User: The target is a DUF4348 domain-containing protein from Porphyromonas, possibly just one domain of it, and the binder is a nanobody.

Target sequence: MRHFLFFGLFLSILFAACNKNNVEEFDLFMKQFNEDLSFQKSRVIFPLKYEGYDIETDSLMLQEIPEEEWEEVDLSWDPSYKTRETDAYDREIIERKDTTIVHFQGVNNGINLEAVFVCKEGKWFLLHLSDRSM

Starting nanobody: QVQLVESGGGLVQAGGSLRLSCAASGFTFGINPMHWYRQAPGKEREWVAAIRPVSGITHYADSVKGRFTISRDNAKNTVYLQMNSLKPEDTAVYYCNVLVKVKLFRYEDYWGQGTQVTVSA

Co-folded model of the target and the binder:
Amino acid sequence: MRHFLFFGLFLSILFAACNKNNVEEFDLFMKQFNEDLSFQKSRVIFPLKYEGYDIETDSLMLQEIPEEEWEEVDLSWDPSYKTRETDAYDREIIERKDTTIVHFQGVNNGINLEAVFVCKEGKWFLLHLSDRSM
Amino acid sequence: QVQLVESGGGLVQAGGSLRLSCAASGFTFGINPMHWYRQAPGKEREWVAAIRPVSGITHYADSVKGRFTISRDNAKNTVYLQMNSLKPEDTAVYYCNVLVKVKLFRYEDYWGQGTQVTVSA
């Protein structure tokens, strides 16, 4: 009987869950995500959940961005962004088991942006964008 | 490019009124929220009021609620600040501001040169 060989292979695949020991490093992922448009698109879960103001109603709405409507985003940040003269913002990163939340908060401006990343099979993917900027 | 030009500042006695105007150009005015900020001598710039482009919903800092009214005229690309019951602590340079979306998840803010409001006791 050869049933144990295939069972072992399934367990190996199932246990490739995200954790610190078998996941790509978030900062390195984020650098490539911001620098390479083809890579960025490949790491978005479509349809992308998007919270933002609707241009026609001017109401904050949960929407979906399909793959064919994808536009590049720029989530880059370094400490100089906090103290620059215009469009300054701070960054907070909140790490969970299977998610990482990146929040940008304006310094003396209305910027309020959030990106939620999920880890799947050792890789980070963009799941949700929220733009509540005033 | 983007230009914001404030006007209507001046010297007024406490309890008086002023109306500020901000003429805007170089961006799509009718889809952008507009803001007023102010900066008093020796203090950091502080937010005063905001107005949504379509819904017209307004927001105010606590220090000015009930005394100041922000409004906009999308046909004239102009935002206003009606300031009533002025107090000496309202003395500041008042700035018009817009936060312009340049791409998904990326903004640039723009400021006018400011207009001086001086409230004498």

What is the site like?

Reply: It combines target strands, carrying Tyr50, Asp58, Leu113, Leu129 and Asp131, with loops carrying Val73, Asp87, Ile111 and Met134. Numbering runs sequentially along each chain, with no antibody scheme. All structures and binding effects here are computed predictions, not measurements.

User: The first design swaps a CDR3 residue, Phe105Tyr. What happens?

Reply: Computed binding goes down sharply. Phe105 nestles against the target's Leu75, Leu113 and Leu129. Tyrosine hydrogen-bonds to the backbone of target Ser130, but leaves Leu75 and shifts toward Tyr50 and Asp131. This greasy patch seems to suit a ring without a hydroxyl.

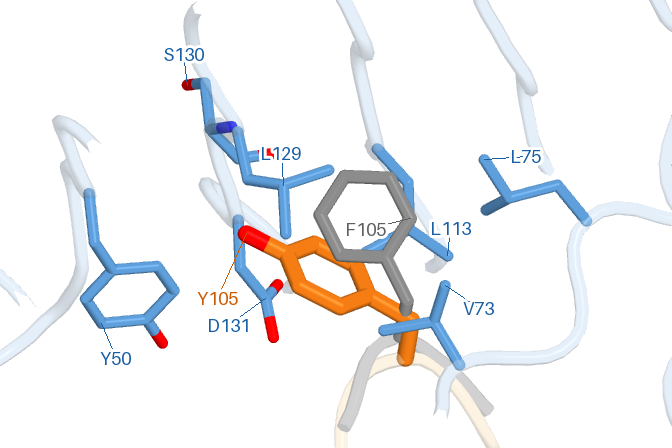
Phe105Tyr near target Leu75, Leu113 and Ser130, with the old side chain gray, the new one orange and target residues blue. Here and below, any dashes link polar atoms that lie close in one sampled model; the text counts only contacts that most of the models share.

User: And Tyr107Trp, also in CDR3?

Reply: That brings a large drop in computed binding. Tyr107 touches the target's Ile111, Leu113 and Ser133 and hydrogen-bonds to Asp131. Tryptophan still meets Leu113 and Asp131 but loses the rest, including the hydrogen bond, so tyrosine's shape and hydroxyl probably both matter.

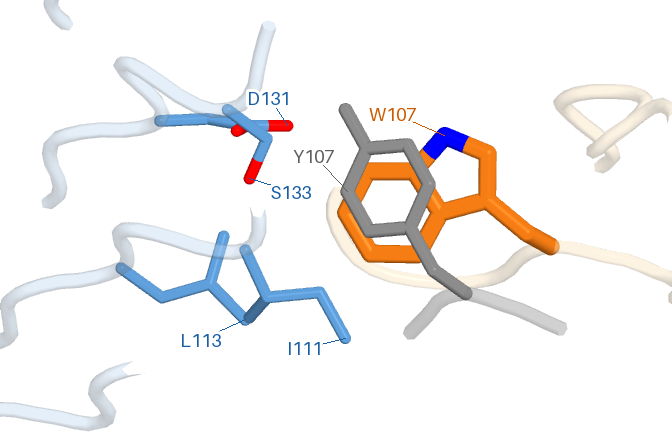
Tyr107Trp beside target Ile111, Leu113, Asp131 and Ser133.

User: What about Phe105Pro?

Reply: Computed binding goes down. Proline keeps the target's Leu75 and Leu113 and meets its Tyr89 and Phe104, but no longer reaches Leu129. The binder's Lys101 also loses its hydrogen bond to target Tyr50, suggesting that the small, rigid residue reshapes the loop.

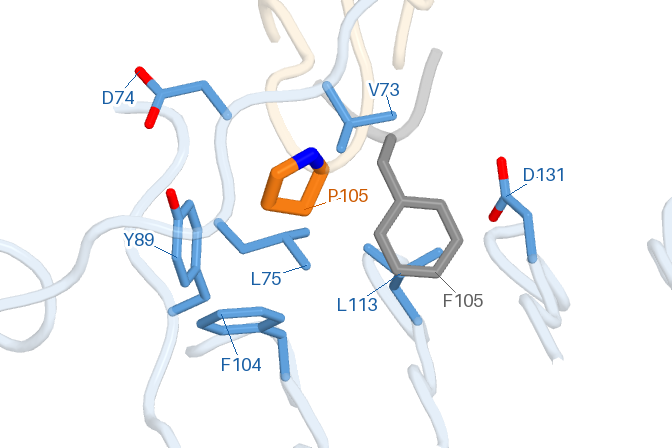
Phe105Pro among target Leu75, Tyr89, Phe104 and Leu113.

User: How does His35Tyr in CDR1 fare?

Reply: It lowers computed binding. Both residues lean on the target's last residue, Met134, and hydrogen-bond to its backbone. Elsewhere, the binder's Tyr107 loses touch with target Ile111, so the larger ring may nudge the interface out of place.

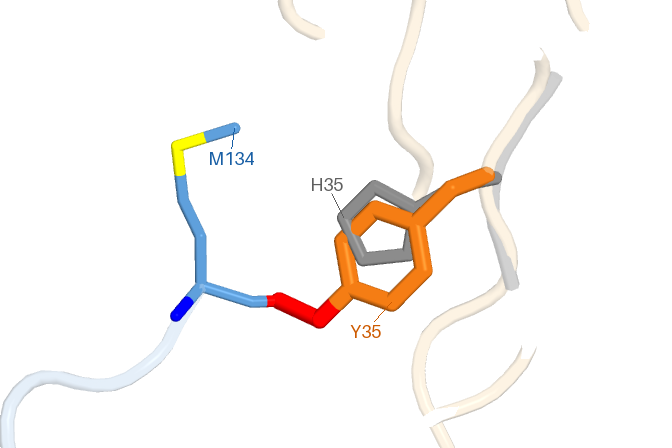
His35Tyr next to target Met134.

User: What does Leu99Asp + Leu104Asp do in CDR3?

Reply: Computed binding falls steeply, and the complex cannot be placed reliably. Leu99 normally rests on the target's Gly110 and Ile111, and Leu104 on its Tyr50, Trp70, Val73 and Leu129. Burying charges against such nonpolar surfaces is probably costly, though the two swaps cannot be separated.

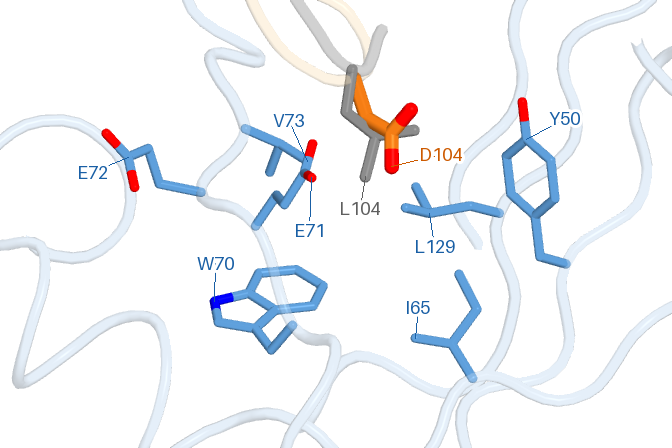
Leu104Asp with target Tyr50, Trp70, Val73 and Leu129.

User: And Ser55Arg + Phe105Arg?

Reply: Down goes computed binding, by a wide margin, with no dependable docking arrangement. The pair removes CDR2's Ser55 hydroxyl from target Asp58 and Phe105's ring from the leucine patch. Long, charged side chains may fit poorly at either place or both.

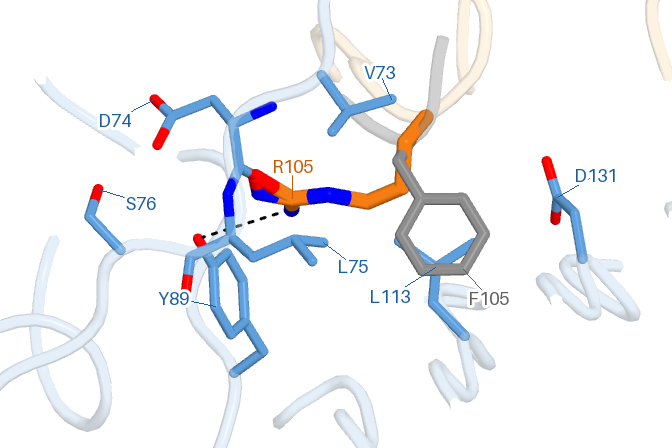
Phe105Arg near target Val73, Leu75 and Leu113.

User: What about Ser55Thr alone?

Reply: Computed binding goes up, and this design becomes the baseline. Like serine, threonine hydrogen-bonds to target Asp58 through both backbone and side chain. Its extra methyl might steady the loop, but the contacts show no clear cause.

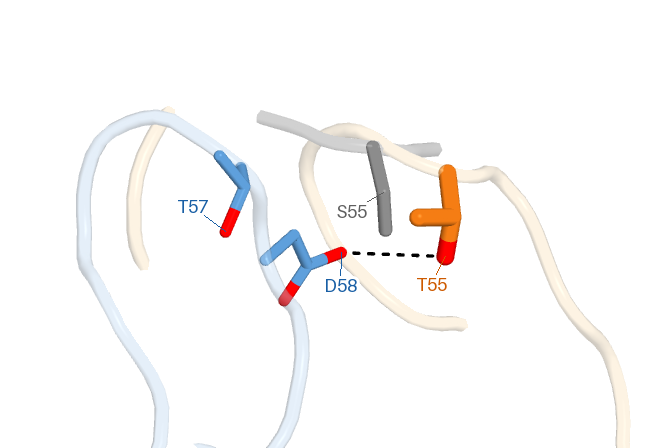
Ser55Thr beside target Thr57 and Asp58.

User: Staying in CDR2, how does Arg52Asp do?

Reply: The design suffers a large fall in computed binding, and its position on the target becomes uncertain. Arg52 lies against the target's Tyr53 and forms a salt bridge with Asp58. Aspartate removes that bridge and would likely repel Asp58.

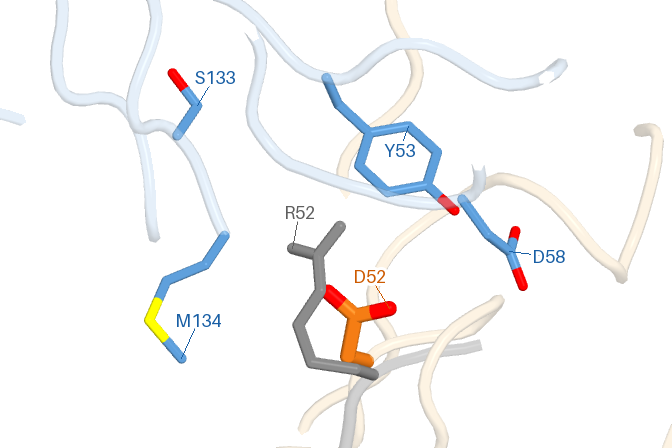
Arg52Asp with target Tyr53 and Asp58.

User: And Arg52Val?

Reply: Computed binding again goes far down. Valine touches the target's Ile55 and Glu56 instead of Tyr53 and Asp58, while the binder's Ile31 and Pro33 lose their contacts. Even without an opposing charge, losing arginine appears to unsettle this side of the interface.

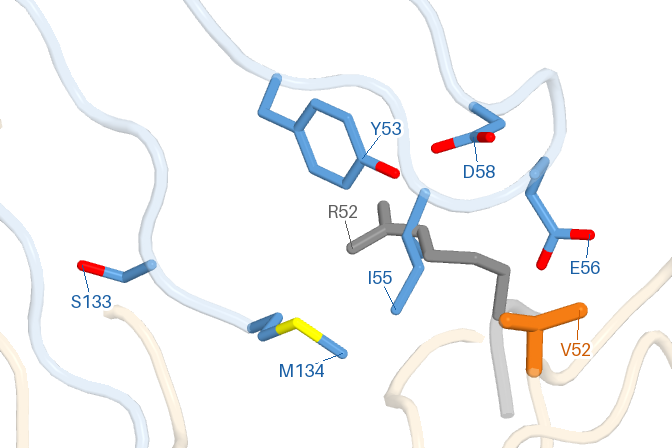
Arg52Val near target Tyr53, Ile55, Glu56 and Asp58.

User: Back in CDR3, what does Leu99Ala do?

Reply: It cuts computed binding heavily. Alanine is too short to keep leucine's hold on the target's Gly110 and Ile111, and the salt bridge from binder Lys101 to target Asp131 also disappears. Leucine's bulk seems to help seat the whole loop.

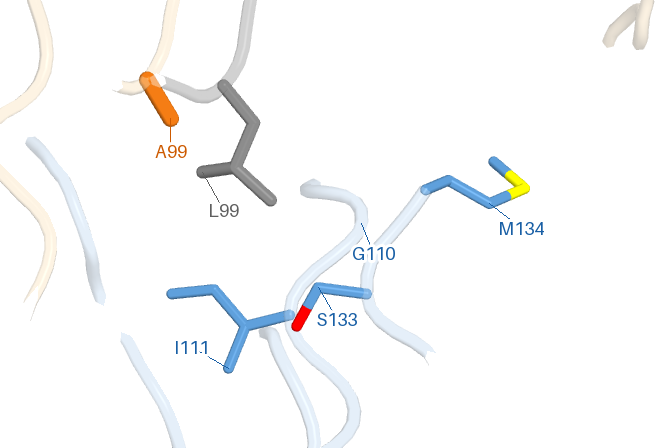
Leu99Ala facing target Gly110 and Ile111.

User: What happens with Arg52Tyr?

Reply: Computed binding drops a long way. Tyrosine preserves contact with the target's Tyr53 and Asp58 and adds Met134, but cannot form a salt bridge. All three replacements lack that bridge, which points to arginine's charge as important.

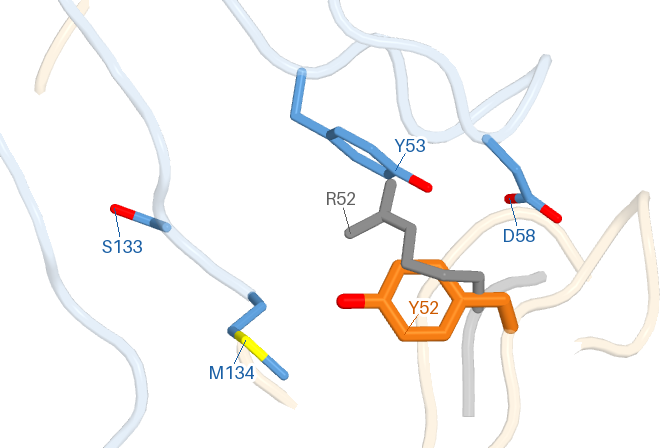
Arg52Tyr among target Tyr53, Asp58 and Met134.

User: How about Val102Leu + Arg106Leu in CDR3?

Reply: The pair raises computed binding and joins Thr55 in the baseline. Neither position touches the target consistently, before or after, although binder Leu104 regains a contact with target Leu129 that lapsed with Ser55Thr. The effect may come through loop shape, and neither swap can be credited alone.

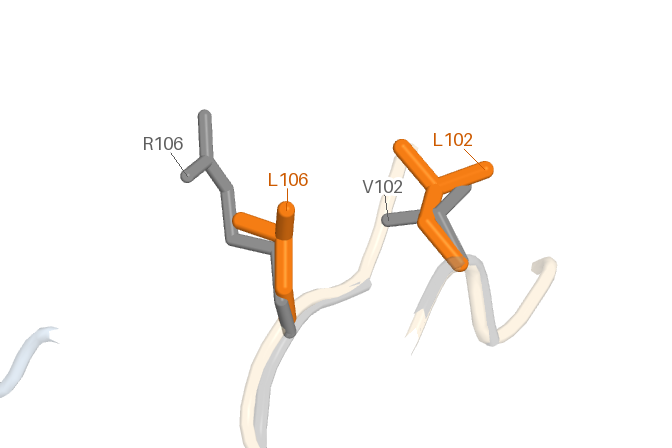
Val102Leu + Arg106Leu, with no target residue close enough to draw.

User: What about Asp109Phe, further along CDR3?

Reply: Computed binding goes down substantially. Asp109 hydrogen-bonds to the backbone of target Asp87, despite their matching charges. Phenylalanine reaches the target's Asn109 and Ile111 but loses the hydrogen bonding, and binder Leu99 and Tyr107 both come off Ile111. The ring may be crowding out useful neighbors.

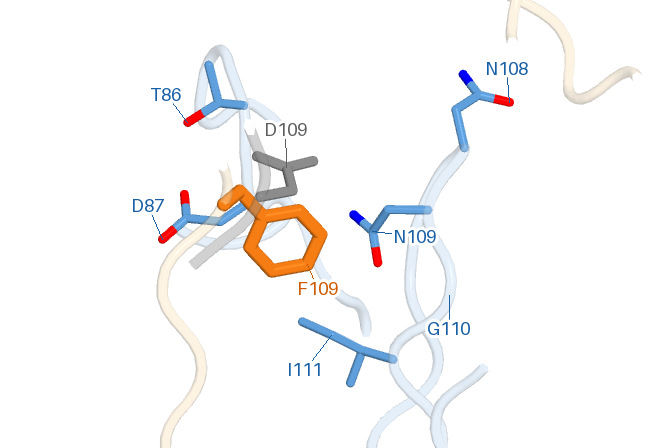
Asp109Phe near target Asp87, Asn109 and Ile111.

User: And Glu108Lys, next door?

Reply: Computed binding rises, so the baseline takes on Lys108. Glutamate merely touches target Asp87, acid against acid. Lysine forms a salt bridge with it and a hydrogen bond to target Thr86, a charge match that plausibly explains the gain.

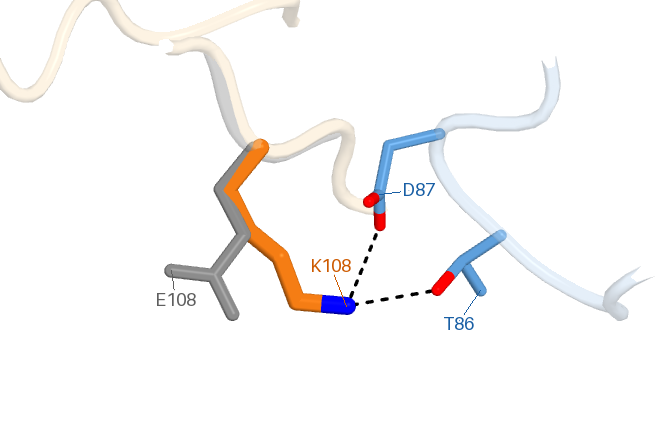
Glu108Lys beside target Thr86 and Asp87.

User: How does Tyr107Asp compare?

Reply: It sends computed binding far down. Aspartate hydrogen-bonds to the target's Ser133, but gives up tyrosine's contact with Ile111 and hydrogen bond to Asp131. It also sits close to Asp131, where repulsion probably adds to the loss.

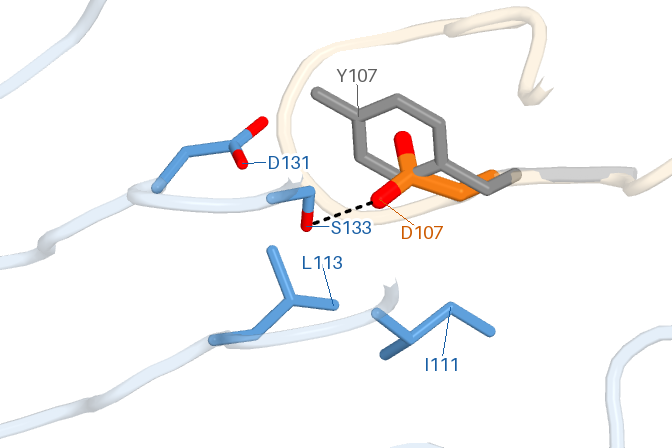
Tyr107Asp with target Ile111, Asp131 and Ser133.

User: What comes of Thr55Asn + Asp109Pro?

Reply: A steep decline in computed binding. Asparagine still hydrogen-bonds to target Asp58, now through that residue's backbone. Proline stays against target Asp87 but loses aspartate's hydrogen bond, and binder Lys108 loses its salt bridge there. Proline may distort the loop, though either swap could contribute.

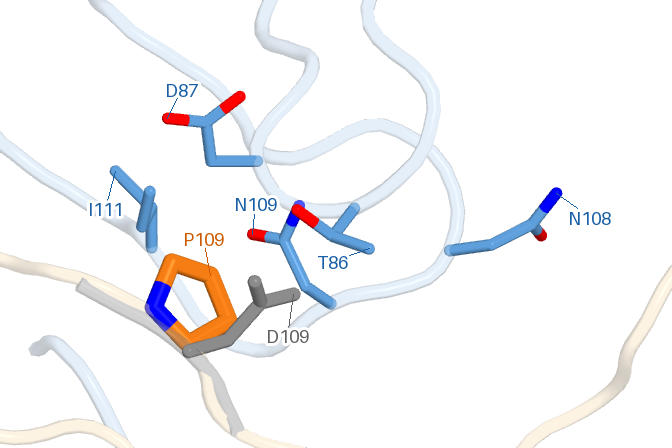
Asp109Pro near target Thr86, Asp87 and Asn109.

User: And Lys103Arg + Tyr107Arg, both in CDR3?

Reply: Together they take computed binding down. Arg103 only grazes the target's Glu71 and Glu72, losing lysine's hydrogen bond to the Glu72 backbone. Arg107 leaves target Ile111 and forms a salt bridge with Asp131, while binder Lys101 loses its own. The new bridge may simply displace the old, but neither swap is isolated.

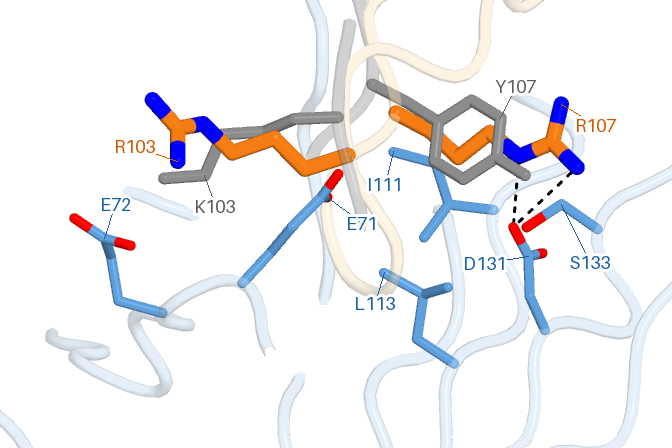
Lys103Arg + Tyr107Arg with target Glu71, Glu72, Ile111 and Asp131.

User: What does Val54Arg do in CDR2?

Reply: Computed binding stays about level, and the baseline keeps valine. Arginine retains the contact with target Asp58 and adds a hydrogen bond to the backbone of target Ile55. Both residues hydrogen-bond to Asp58 through their own backbone, which may explain the tolerance.

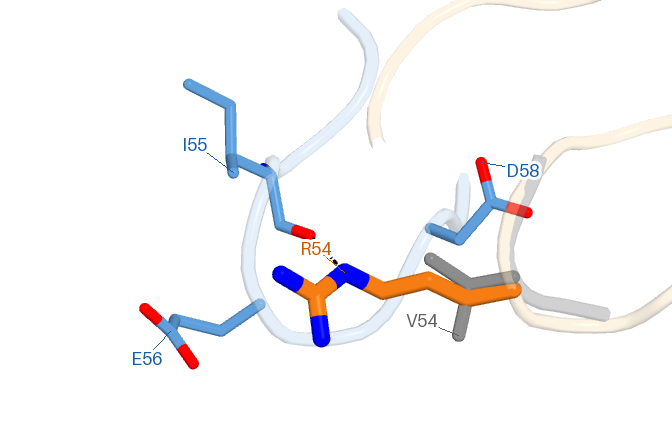
Val54Arg beside target Ile55, Glu56 and Asp58.

User: Which design comes out best overall?

Reply: The one carrying Ser55Thr + Val102Leu + Arg106Leu + Glu108Lys. Its computed binding is far above the start's, and its interface is predicted with confidence.

Final sequence: QVQLVESGGGLVQAGGSLRLSCAASGFTFGINPMHWYRQAPGKEREWVAAIRPVTGITHYADSVKGRFTISRDNAKNTVYLQMNSLKPEDTAVYYCNVLVKLKLFLYKDYWGQGTQVTVSA

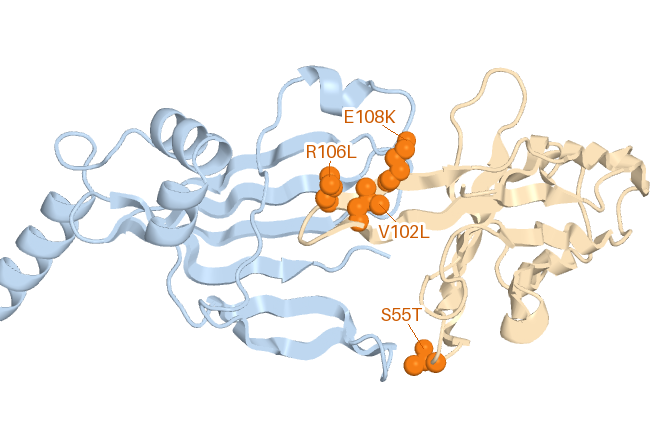
The whole final complex, target pale blue and binder pale orange, with side chains that differ from the start as orange spheres.

User: So what does this target want from a binder?

Reply: The predictions favor nonpolar CDR3 contacts flanked by well-placed charges and hydrogen bonds. Binder Leu99 covers target Gly110 and Ile111, Phe105 fills the patch around target Leu75, Leu113 and Leu129, and Leu104 lies alongside, though it is only changed in a pair. Binder Tyr107 combines a ring against target Ile111 with a hydrogen bond to Asp131.

The target's aspartates suit positive partners: the binder's Arg52 for Asp58, Lys108 for Asp87 and the untested Lys101 for Asp131. The predictions also favor the binder's Thr55 against Asp58, His35 against Met134, Asp109 for its hydrogen bond to the Asp87 backbone, and leucines at 102 and 106 taken together. Position 54 tolerates arginine.

They argue against shrinking Leu99, replacing Arg52, putting charges on the nonpolar patches, or enlarging the side chains at 35, 105, 107 and 109. A new contact is rarely predicted to pay when it displaces one that already fits.